The target was the FKBP-type PPIase domain of the 46 kDa FK506-binding nuclear protein from Spodoptera frugiperda.

Target sequence: GKVVMVYYEGRLKQNNKMFDNCVKGPGFKFRLGSKEVISGWDVGIAGMKVGGKRKIVCPPAMAYGAKGSPPVIPPNSTLVFEVDLKNVK

Starting nanobody, numbered sequentially along the chain: EVQLVESGGGLVQAGGSLRLFCAASGFSVRFSTMAWLRQAPGKRREWVALIDIFGDIYYAKSVKDRFTISRDNAKNTVSLQMNSLKPEDTAIYFCAKLTFVSVSQYASWGQGTQVTVSS

Co-folded model of the target and the binder:
């Protein structure tokens, strides 16, 4: 339930193409465990400490599923994130 | 705070042109996937043009070769040049910043600007 701020880079597993990042400023802010983000993030970021870095692999079921998010995220995409926990409030 | 303000909408005859502008603040358009979406009366909001963080550009089939998205990193703006407009292009047009980590892919968007194309 805590609010966290992260830096991250996201890539498609199948071709390693980066589709999203946040690497400047205060970070991407969300409430952990509250289904504000894809479930792979709520699960994968749980337990991180400030200053921690984690690679999170999100299968389609924990990301955007069979629909994807065209045109950027194809159907049935596994997403790979490098996440850096910058702050907890 | 993330803010997106659309402008440039109006009434135009079929076959005409309009240029839409989106002023962004609170984040850098250079490091973001930016999109234009539209919502016609009684229809779902649909994406029409997108520019990703690498500058790769995508268009919906219905607007390809007629619309051009561009990004000005220095002014922190995104624009949509709309040519050869048709009555079916009538809609409220929204500028959006996308994230691909949120449950909703469209993390923020502005209030929109109305485009009306008369026959």

Every structure and every judgment of binding here came from prediction rather than measurement.

Trial 1 made two edits to the nanobody, D56E in CDR2 and F100N in CDR3. The starting design had no reliable position on the target, so neither Asp56 nor Phe100 could be assigned contacts. The modelled interface deteriorated. The variant, with a longer acid and a small amide in place of an aromatic ring, could not be placed either, leaving the loss unexplained. The starting design remained the incumbent, the best design so far.

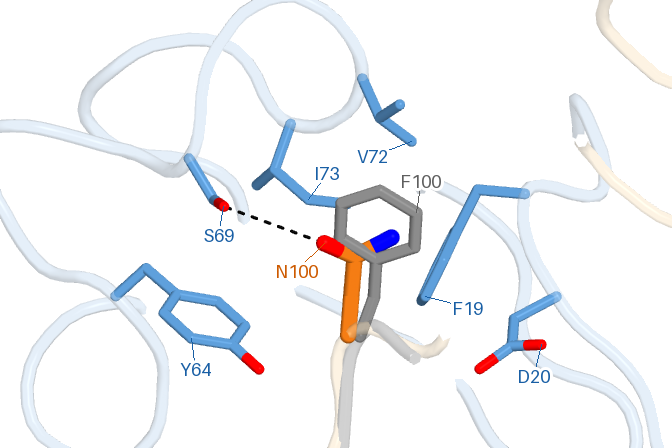
The F100N edit, with the old side chain in gray, the new one in orange and target residues, including Phe19, Tyr64 and Val72, in blue. Only one of the repeated predictions is pictured each time, with dashes for its possible hydrogen bonds; a bond that most other predictions lack is treated as absent in the text.

Trial 2 introduced a negative charge into CDR1 with F31E, replacing a phenylalanine whose partners were unknown. The modelled interface was essentially unchanged. There was still no dependable picture of the complex, and the edit was not kept.

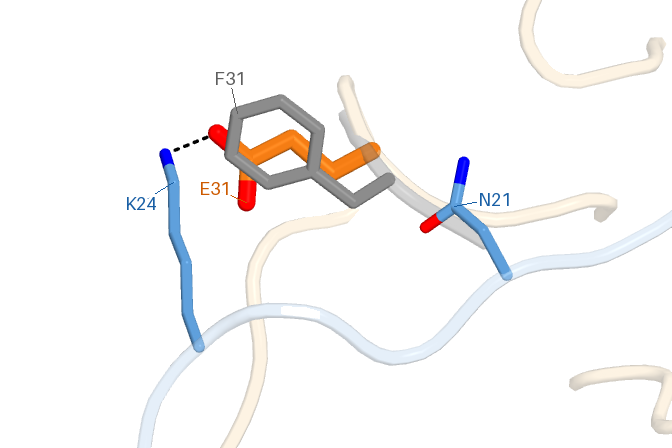
The F31E edit, shown with target residues Asn21 and Lys24.

In trial 3, V101L lengthened a hydrophobic CDR3 side chain, again one with no assignable contacts. The result was a deterioration of the modelled interface. With neither design settled on the target, no structural reason could be given, and Val101 stayed.

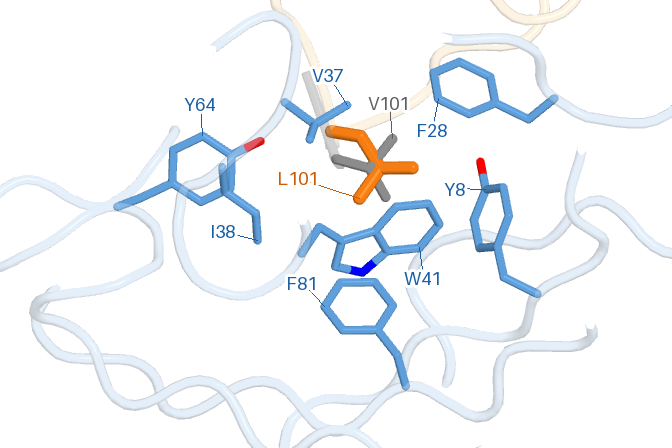
The V101L edit among target residues including Tyr8, Phe28, Trp41 and Phe81.

Trial 4 applied Q105P to CDR3, where the flexible, polar Gln105 had no established partner. The modelled interface improved. The nanobody now took up a well-defined position, with its Pro105 resting against target Tyr64. Proline restricts the backbone and offers a nonpolar ring that suits an aromatic neighbour, so either loop shape or direct packing may have helped. This variant became the incumbent.

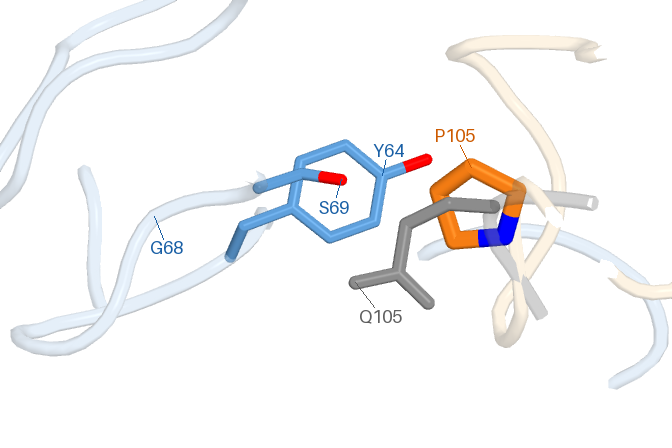
The Q105P edit beside target Tyr64, Gly68 and Ser69.

Trial 5 combined S102V and Y106M in CDR3. The backbone of Ser102 had been hydrogen-bonded to target Tyr64, and Tyr106 to the backbone of target Pro70. The modelled interface deteriorated sharply, and the nanobody could no longer be placed with confidence. Methionine lacks the tyrosine hydroxyl, and branched valine may have disturbed the loop, but the two effects could not be separated. Both edits were discarded.

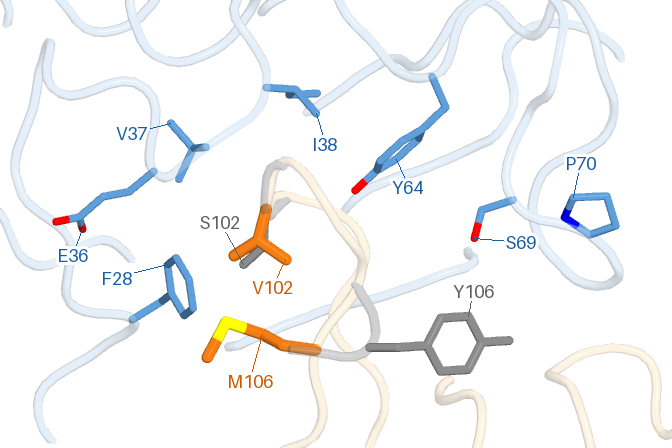
The S102V and Y106M edits, with target residues including Phe28, Tyr64 and Pro70.

Trial 6 brought together I53L and F54N in CDR2 with V101I and V103P in CDR3. Ile53 had lain against target Met18 and Asp20, and Phe54 against Met18. Val101 had occupied an aromatic pocket formed by target Tyr8, Phe28, Trp41 and Phe81, while its backbone hydrogen-bonded to Ile38 and Tyr64. Val103 had touched target Glu36 and Val37, sharing a backbone hydrogen bond with Glu36. The modelled interface improved greatly, and all four edits passed into the incumbent.

Leu53 now reached target Phe19 as well, and Asn54 hydrogen-bonded to the backbone of target Met18. Ile101 kept the same partners with a larger side chain, whereas Pro103 retained only target Val37. Elsewhere in the nanobody, the backbone of Phe100 gained a hydrogen bond to target Tyr64, and Thr99 lost its packing against target Phe28. Fuller hydrophobic packing, a new polar anchor and a stiffer CDR3 were all plausible contributors, though no edit could be credited alone.

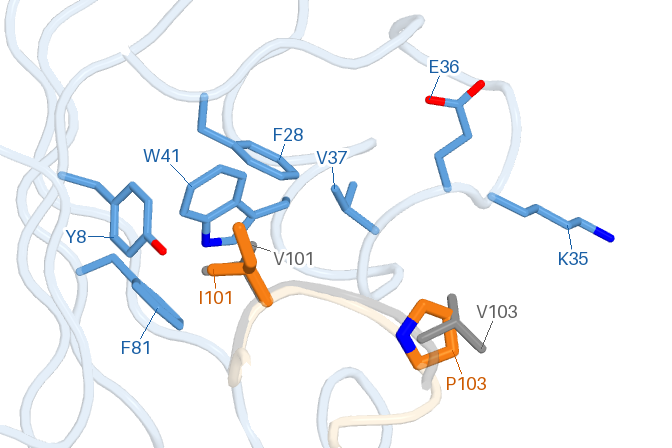
The V101I and V103P edits, with target residues including Tyr8, Phe28, Val37, Trp41 and Phe81.

Trial 7 also changed both loops, through L53Y, D56Y, F100R and I101G. Leu53 had covered target Met18, Phe19 and Asp20, and Asp56 had formed a salt bridge with target Lys17. Phe100 had nestled among target Phe19, Asp20, Ser69, Val72 and Ile73, while Ile101 sat in the aromatic pocket. A large deterioration of the modelled interface followed, and the incumbent stood. No new contacts could be trusted, but losing a charge pair, putting arginine in a largely nonpolar site and removing the pocket side chain were all possible causes.

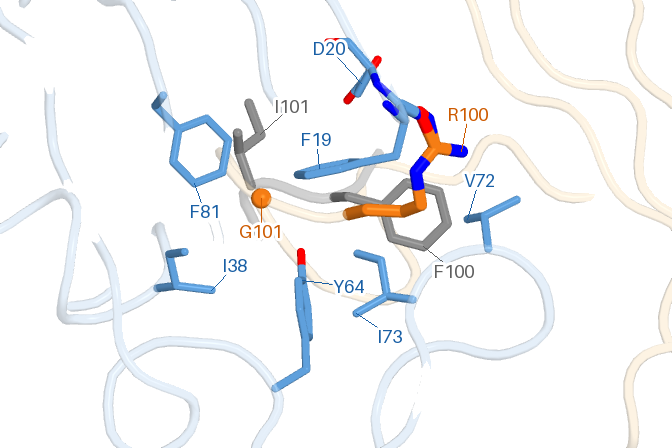
The F100R and I101G edits, with target residues including Phe19, Ile38, Tyr64 and Phe81.

Trial 8 comprised N54S, Y58D, T99D and P103F. In CDR2, Asn54 had bonded to the backbone of target Met18, and Tyr58 had hydrogen-bonded to target Lys17 while leaning on Pro71. In CDR3, Thr99 had only grazed target Tyr8, Asp20 and Tyr64, and Pro103 had touched target Val37. The modelled interface deteriorated severely, leaving no credible arrangement of the complex, and the edits were dropped. An aspartate at position 99 may have been repelled by target Asp20, although the lost tyrosine or the bulky phenylalanine could have mattered as much.

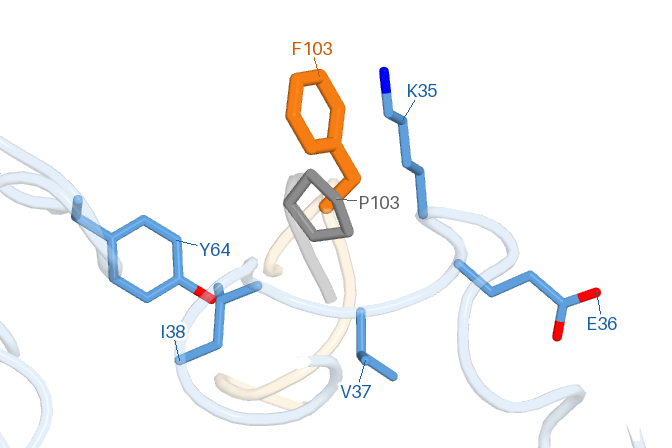
The P103F edit, with target residues including Lys35, Glu36 and Val37.

Trial 9 tested L50V, N54W, D56Y and F100R. Leu50 had contacted target Pro71 and Val72, Asn54 and Asp56 had held target Met18 and Lys17 respectively, and Phe100 had filled the site around target Phe19 and Val72. Here too the modelled interface deteriorated greatly, and the nanobody's position became uncertain. The variant shared D56Y and F100R with trial 7 but kept Ile101, which cast suspicion on that pair without isolating it. The incumbent was retained.

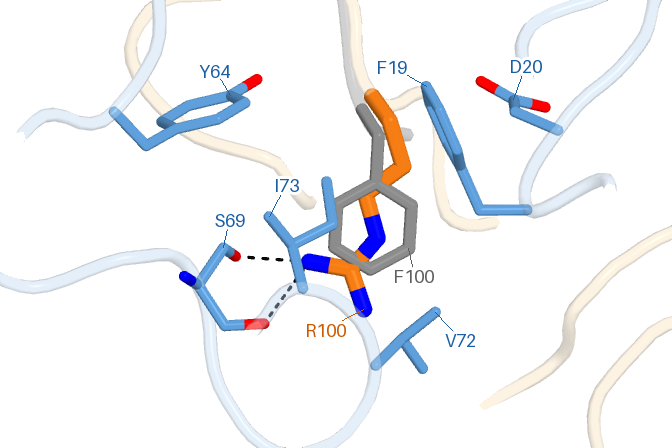
The F100R edit among target residues including Phe19, Asp20, Val72 and Ile73.

Trial 10 made the single edit N54Y, at the CDR2 asparagine that bonded to the backbone of target Met18. The modelled interface deteriorated markedly. Yet Tyr54 still made a hydrogen bond to that backbone and added packing against target Lys17 and Met18, so the contacts did not explain the loss. A large ring may simply have been harder to accommodate, which would also fit the results with phenylalanine and tryptophan here. Asn54 stayed.

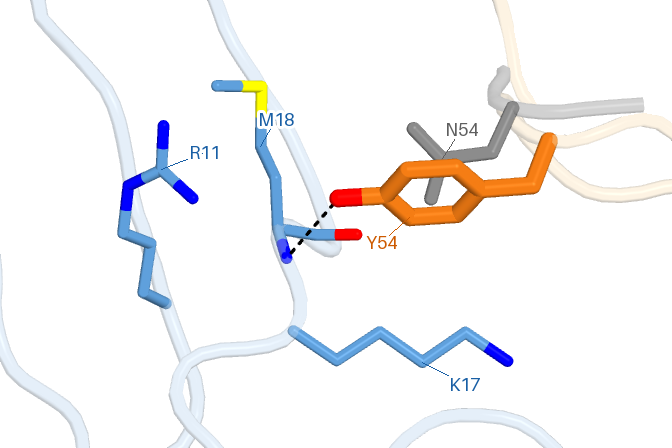
The N54Y edit beside target Arg11, Lys17 and Met18.

Trial 11 paired I57T in CDR2 with P105N in CDR3. Ile57 had made no consistent contact, whereas Pro105 had rested on target Tyr64. The modelled interface deteriorated, and neither edit was kept. Thr57 likewise found no lasting partner, Asn105 hydrogen-bonded to target Tyr64 and Ser69, and nanobody Asn54 gained contact with target Lys17. Together with trial 4, this suggested that proline's shape was worth more than the new hydrogen bonds, although an indirect cost of I57T remained possible.

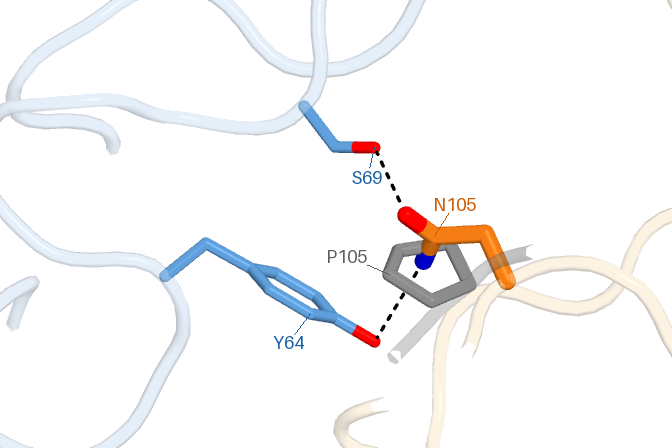
The P105N edit, shown with target Tyr64 and Ser69.

In trial 12, L53V shortened the side chain lying over target Met18, Phe19 and Asp20, and P103N replaced the proline next to target Val37. The pair caused the modelled interface to deteriorate and was set aside. Val53 kept the same partners, while Asn103 still touched target Val37 and added hydrogen bonds to the backbone from Lys35 to Val37. Those bonds may not have repaid the cost of taking an amide out of water and loosening the loop, or the shorter valine may have packed less well.

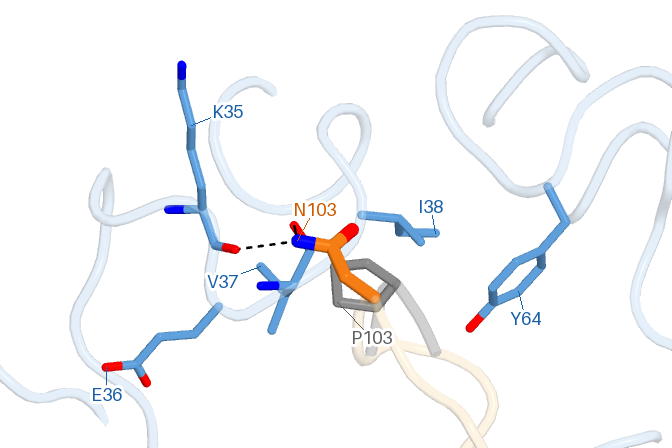
The P103N edit, with target residues including Lys35, Glu36 and Val37.

Trial 13 altered neighbouring CDR3 positions with S102L and P103I. Ser102 had bonded through its backbone to target Tyr64, and Pro103 had contacted target Val37. The modelled interface held about level, so the incumbent remained. Leu102 kept the backbone bond and, along with nanobody Thr99, gained contact with target Phe28. Ile103 lay along target Lys35, Glu36 and Val37 and restored the backbone bond to Glu36. The extra packing may have been offset by the loss of proline's rigidity.

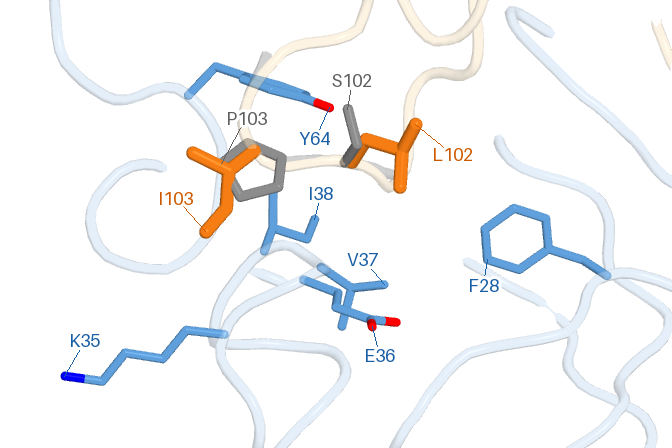
The S102L and P103I edits, with target residues including Phe28, Lys35, Glu36 and Val37.

Trial 14 combined I101G, which removed the side chain from the target's aromatic pocket, with P103V, which returned the residue beside target Val37 to valine. There was little net change in the modelled interface, and the edits were not adopted. Gly101 lost the pocket packing but preserved the backbone bonds to target Ile38 and Tyr64. Val103 regained its packing and backbone bond with target Glu36, and Thr99 met target Phe28, while Phe100 lost its bond to target Tyr64 and its contact with Ser69. The backbone at position 101 may therefore have mattered more than the side chain, unless the gains nearby masked a real cost.

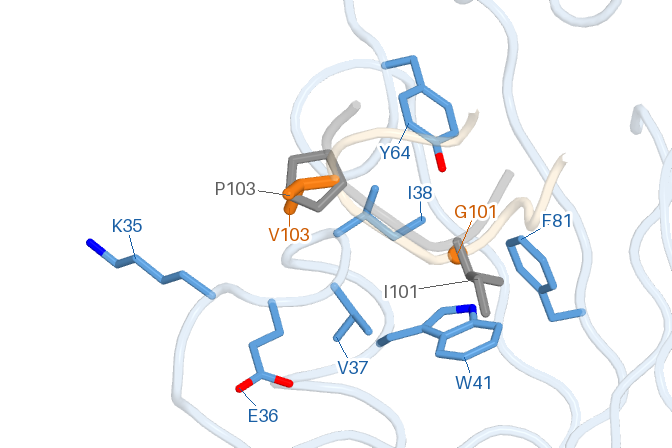
The I101G and P103V edits, with target residues including Glu36, Ile38, Trp41 and Tyr64.

Trial 15 changed only the proline touching target Val37, through P103T. The modelled interface deteriorated, and Pro103 stayed. Thr103 had kept that contact and added a backbone bond to target Glu36, so lost contacts were not the explanation. Threonine resembles valine in shape but carries a hydroxyl. Since the valine and isoleucine variants had held level while the asparagine variant had not, polarity at this position was a likely liability.

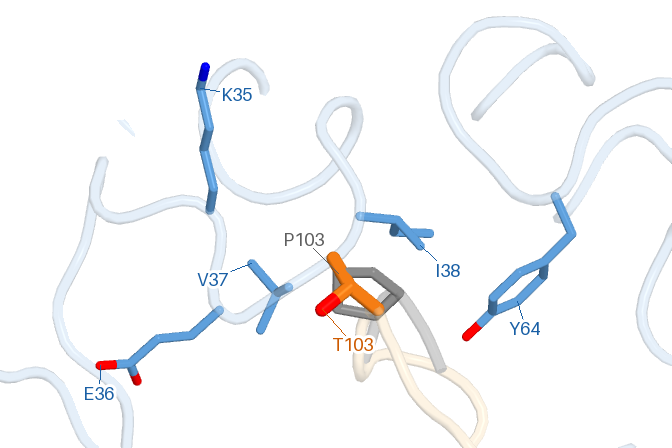
The P103T edit, with target residues including Glu36, Val37 and Ile38.

Trial 16 joined L50I in CDR2 with S102L in CDR3. Leu50 had lain against target Pro71 and Val72, and Ser102 had offered only its backbone bond to target Tyr64. The modelled interface improved, making this variant the incumbent. Ile50 kept the same partners, while Leu102 preserved the bond and added packing against target Phe28. Covering that aromatic ring, this time with Pro103 in place, was a plausible source of the gain, but a better fit of Ile50 could not be excluded.

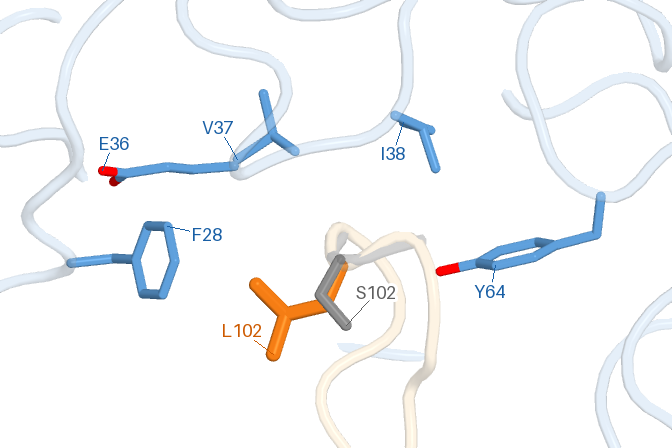
The S102L edit, with target residues including Phe28, Val37 and Tyr64.

Trial 17 introduced T33Y in CDR1 and F100L, I101E and P103F in CDR3. Thr33 had lightly brushed target Phe19 and Val72, and Phe100 had contacted target Phe19, Asp20, Tyr64, Val72 and Ile73. Ile101 had filled the aromatic pocket, and Pro103 in this incumbent had touched target Glu36 and Val37. The modelled interface deteriorated steeply, no reliable placement survived, and the edits were rejected. Burying glutamate among aromatic rings was probably costly, though the lost ring at position 100 or added bulk at 33 and 103 may have contributed.

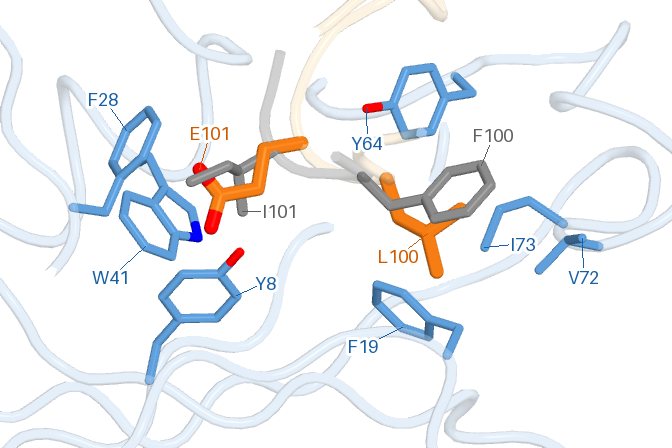
The F100L and I101E edits, laid onto the incumbent's pose, with target residues including Tyr8, Phe19, Trp41 and Tyr64.

The best design overall was that of trial 16, which carried L50I, I53L, F54N, V101I, S102L, V103P and Q105P. Its modelled interface was confidently predicted and greatly improved over the start.

Final sequence: EVQLVESGGGLVQAGGSLRLFCAASGFSVRFSTMAWLRQAPGKRREWVAIIDLNGDIYYAKSVKDRFTISRDNAKNTVSLQMNSLKPEDTAIYFCAKLTFILPSPYASWGQGTQVTVSS

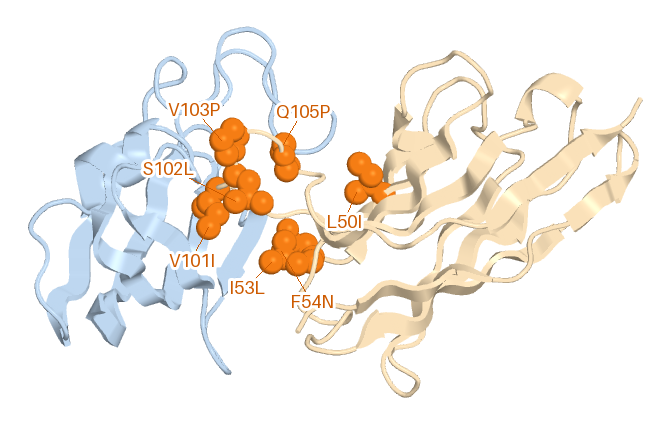
The whole final complex, with the target in pale blue, the nanobody in pale orange and side chains that differ from the start as orange spheres.

The predictions favored a binder whose CDR3 presented nonpolar side chains to the target's aromatic surface while its backbone hydrogen-bonded to target Asp20, Ile38 and Tyr64. In that loop, Phe100 lay among target Phe19, Val72 and Ile73, Ile101 occupied the aromatic pocket, and Leu102 covered target Phe28. Position 103 suited proline or an aliphatic residue against target Val37, and proline at 105, against target Tyr64, gave the only gain traced to a single edit. In CDR2, the favored design placed aliphatic residues at 50 and 53, a compact asparagine at 54 for the backbone of target Met18, and Asp52, Asp56 and Tyr58 around target Lys17. Framework Trp47 added packing against target Pro71.

The clearest things to avoid were tyrosine at binder position 54 and threonine at 103, each unfavorable on its own, as was leucine at 101 in the starting design. Combined edits also argued, less directly, against replacing Phe100 or Asp56 and against a charge at 101, although glycine there was tolerated alongside Val103. Extra hydrogen bonds were no guarantee of better predicted binding, particularly when a polar residue displaced one of the CDR3 prolines.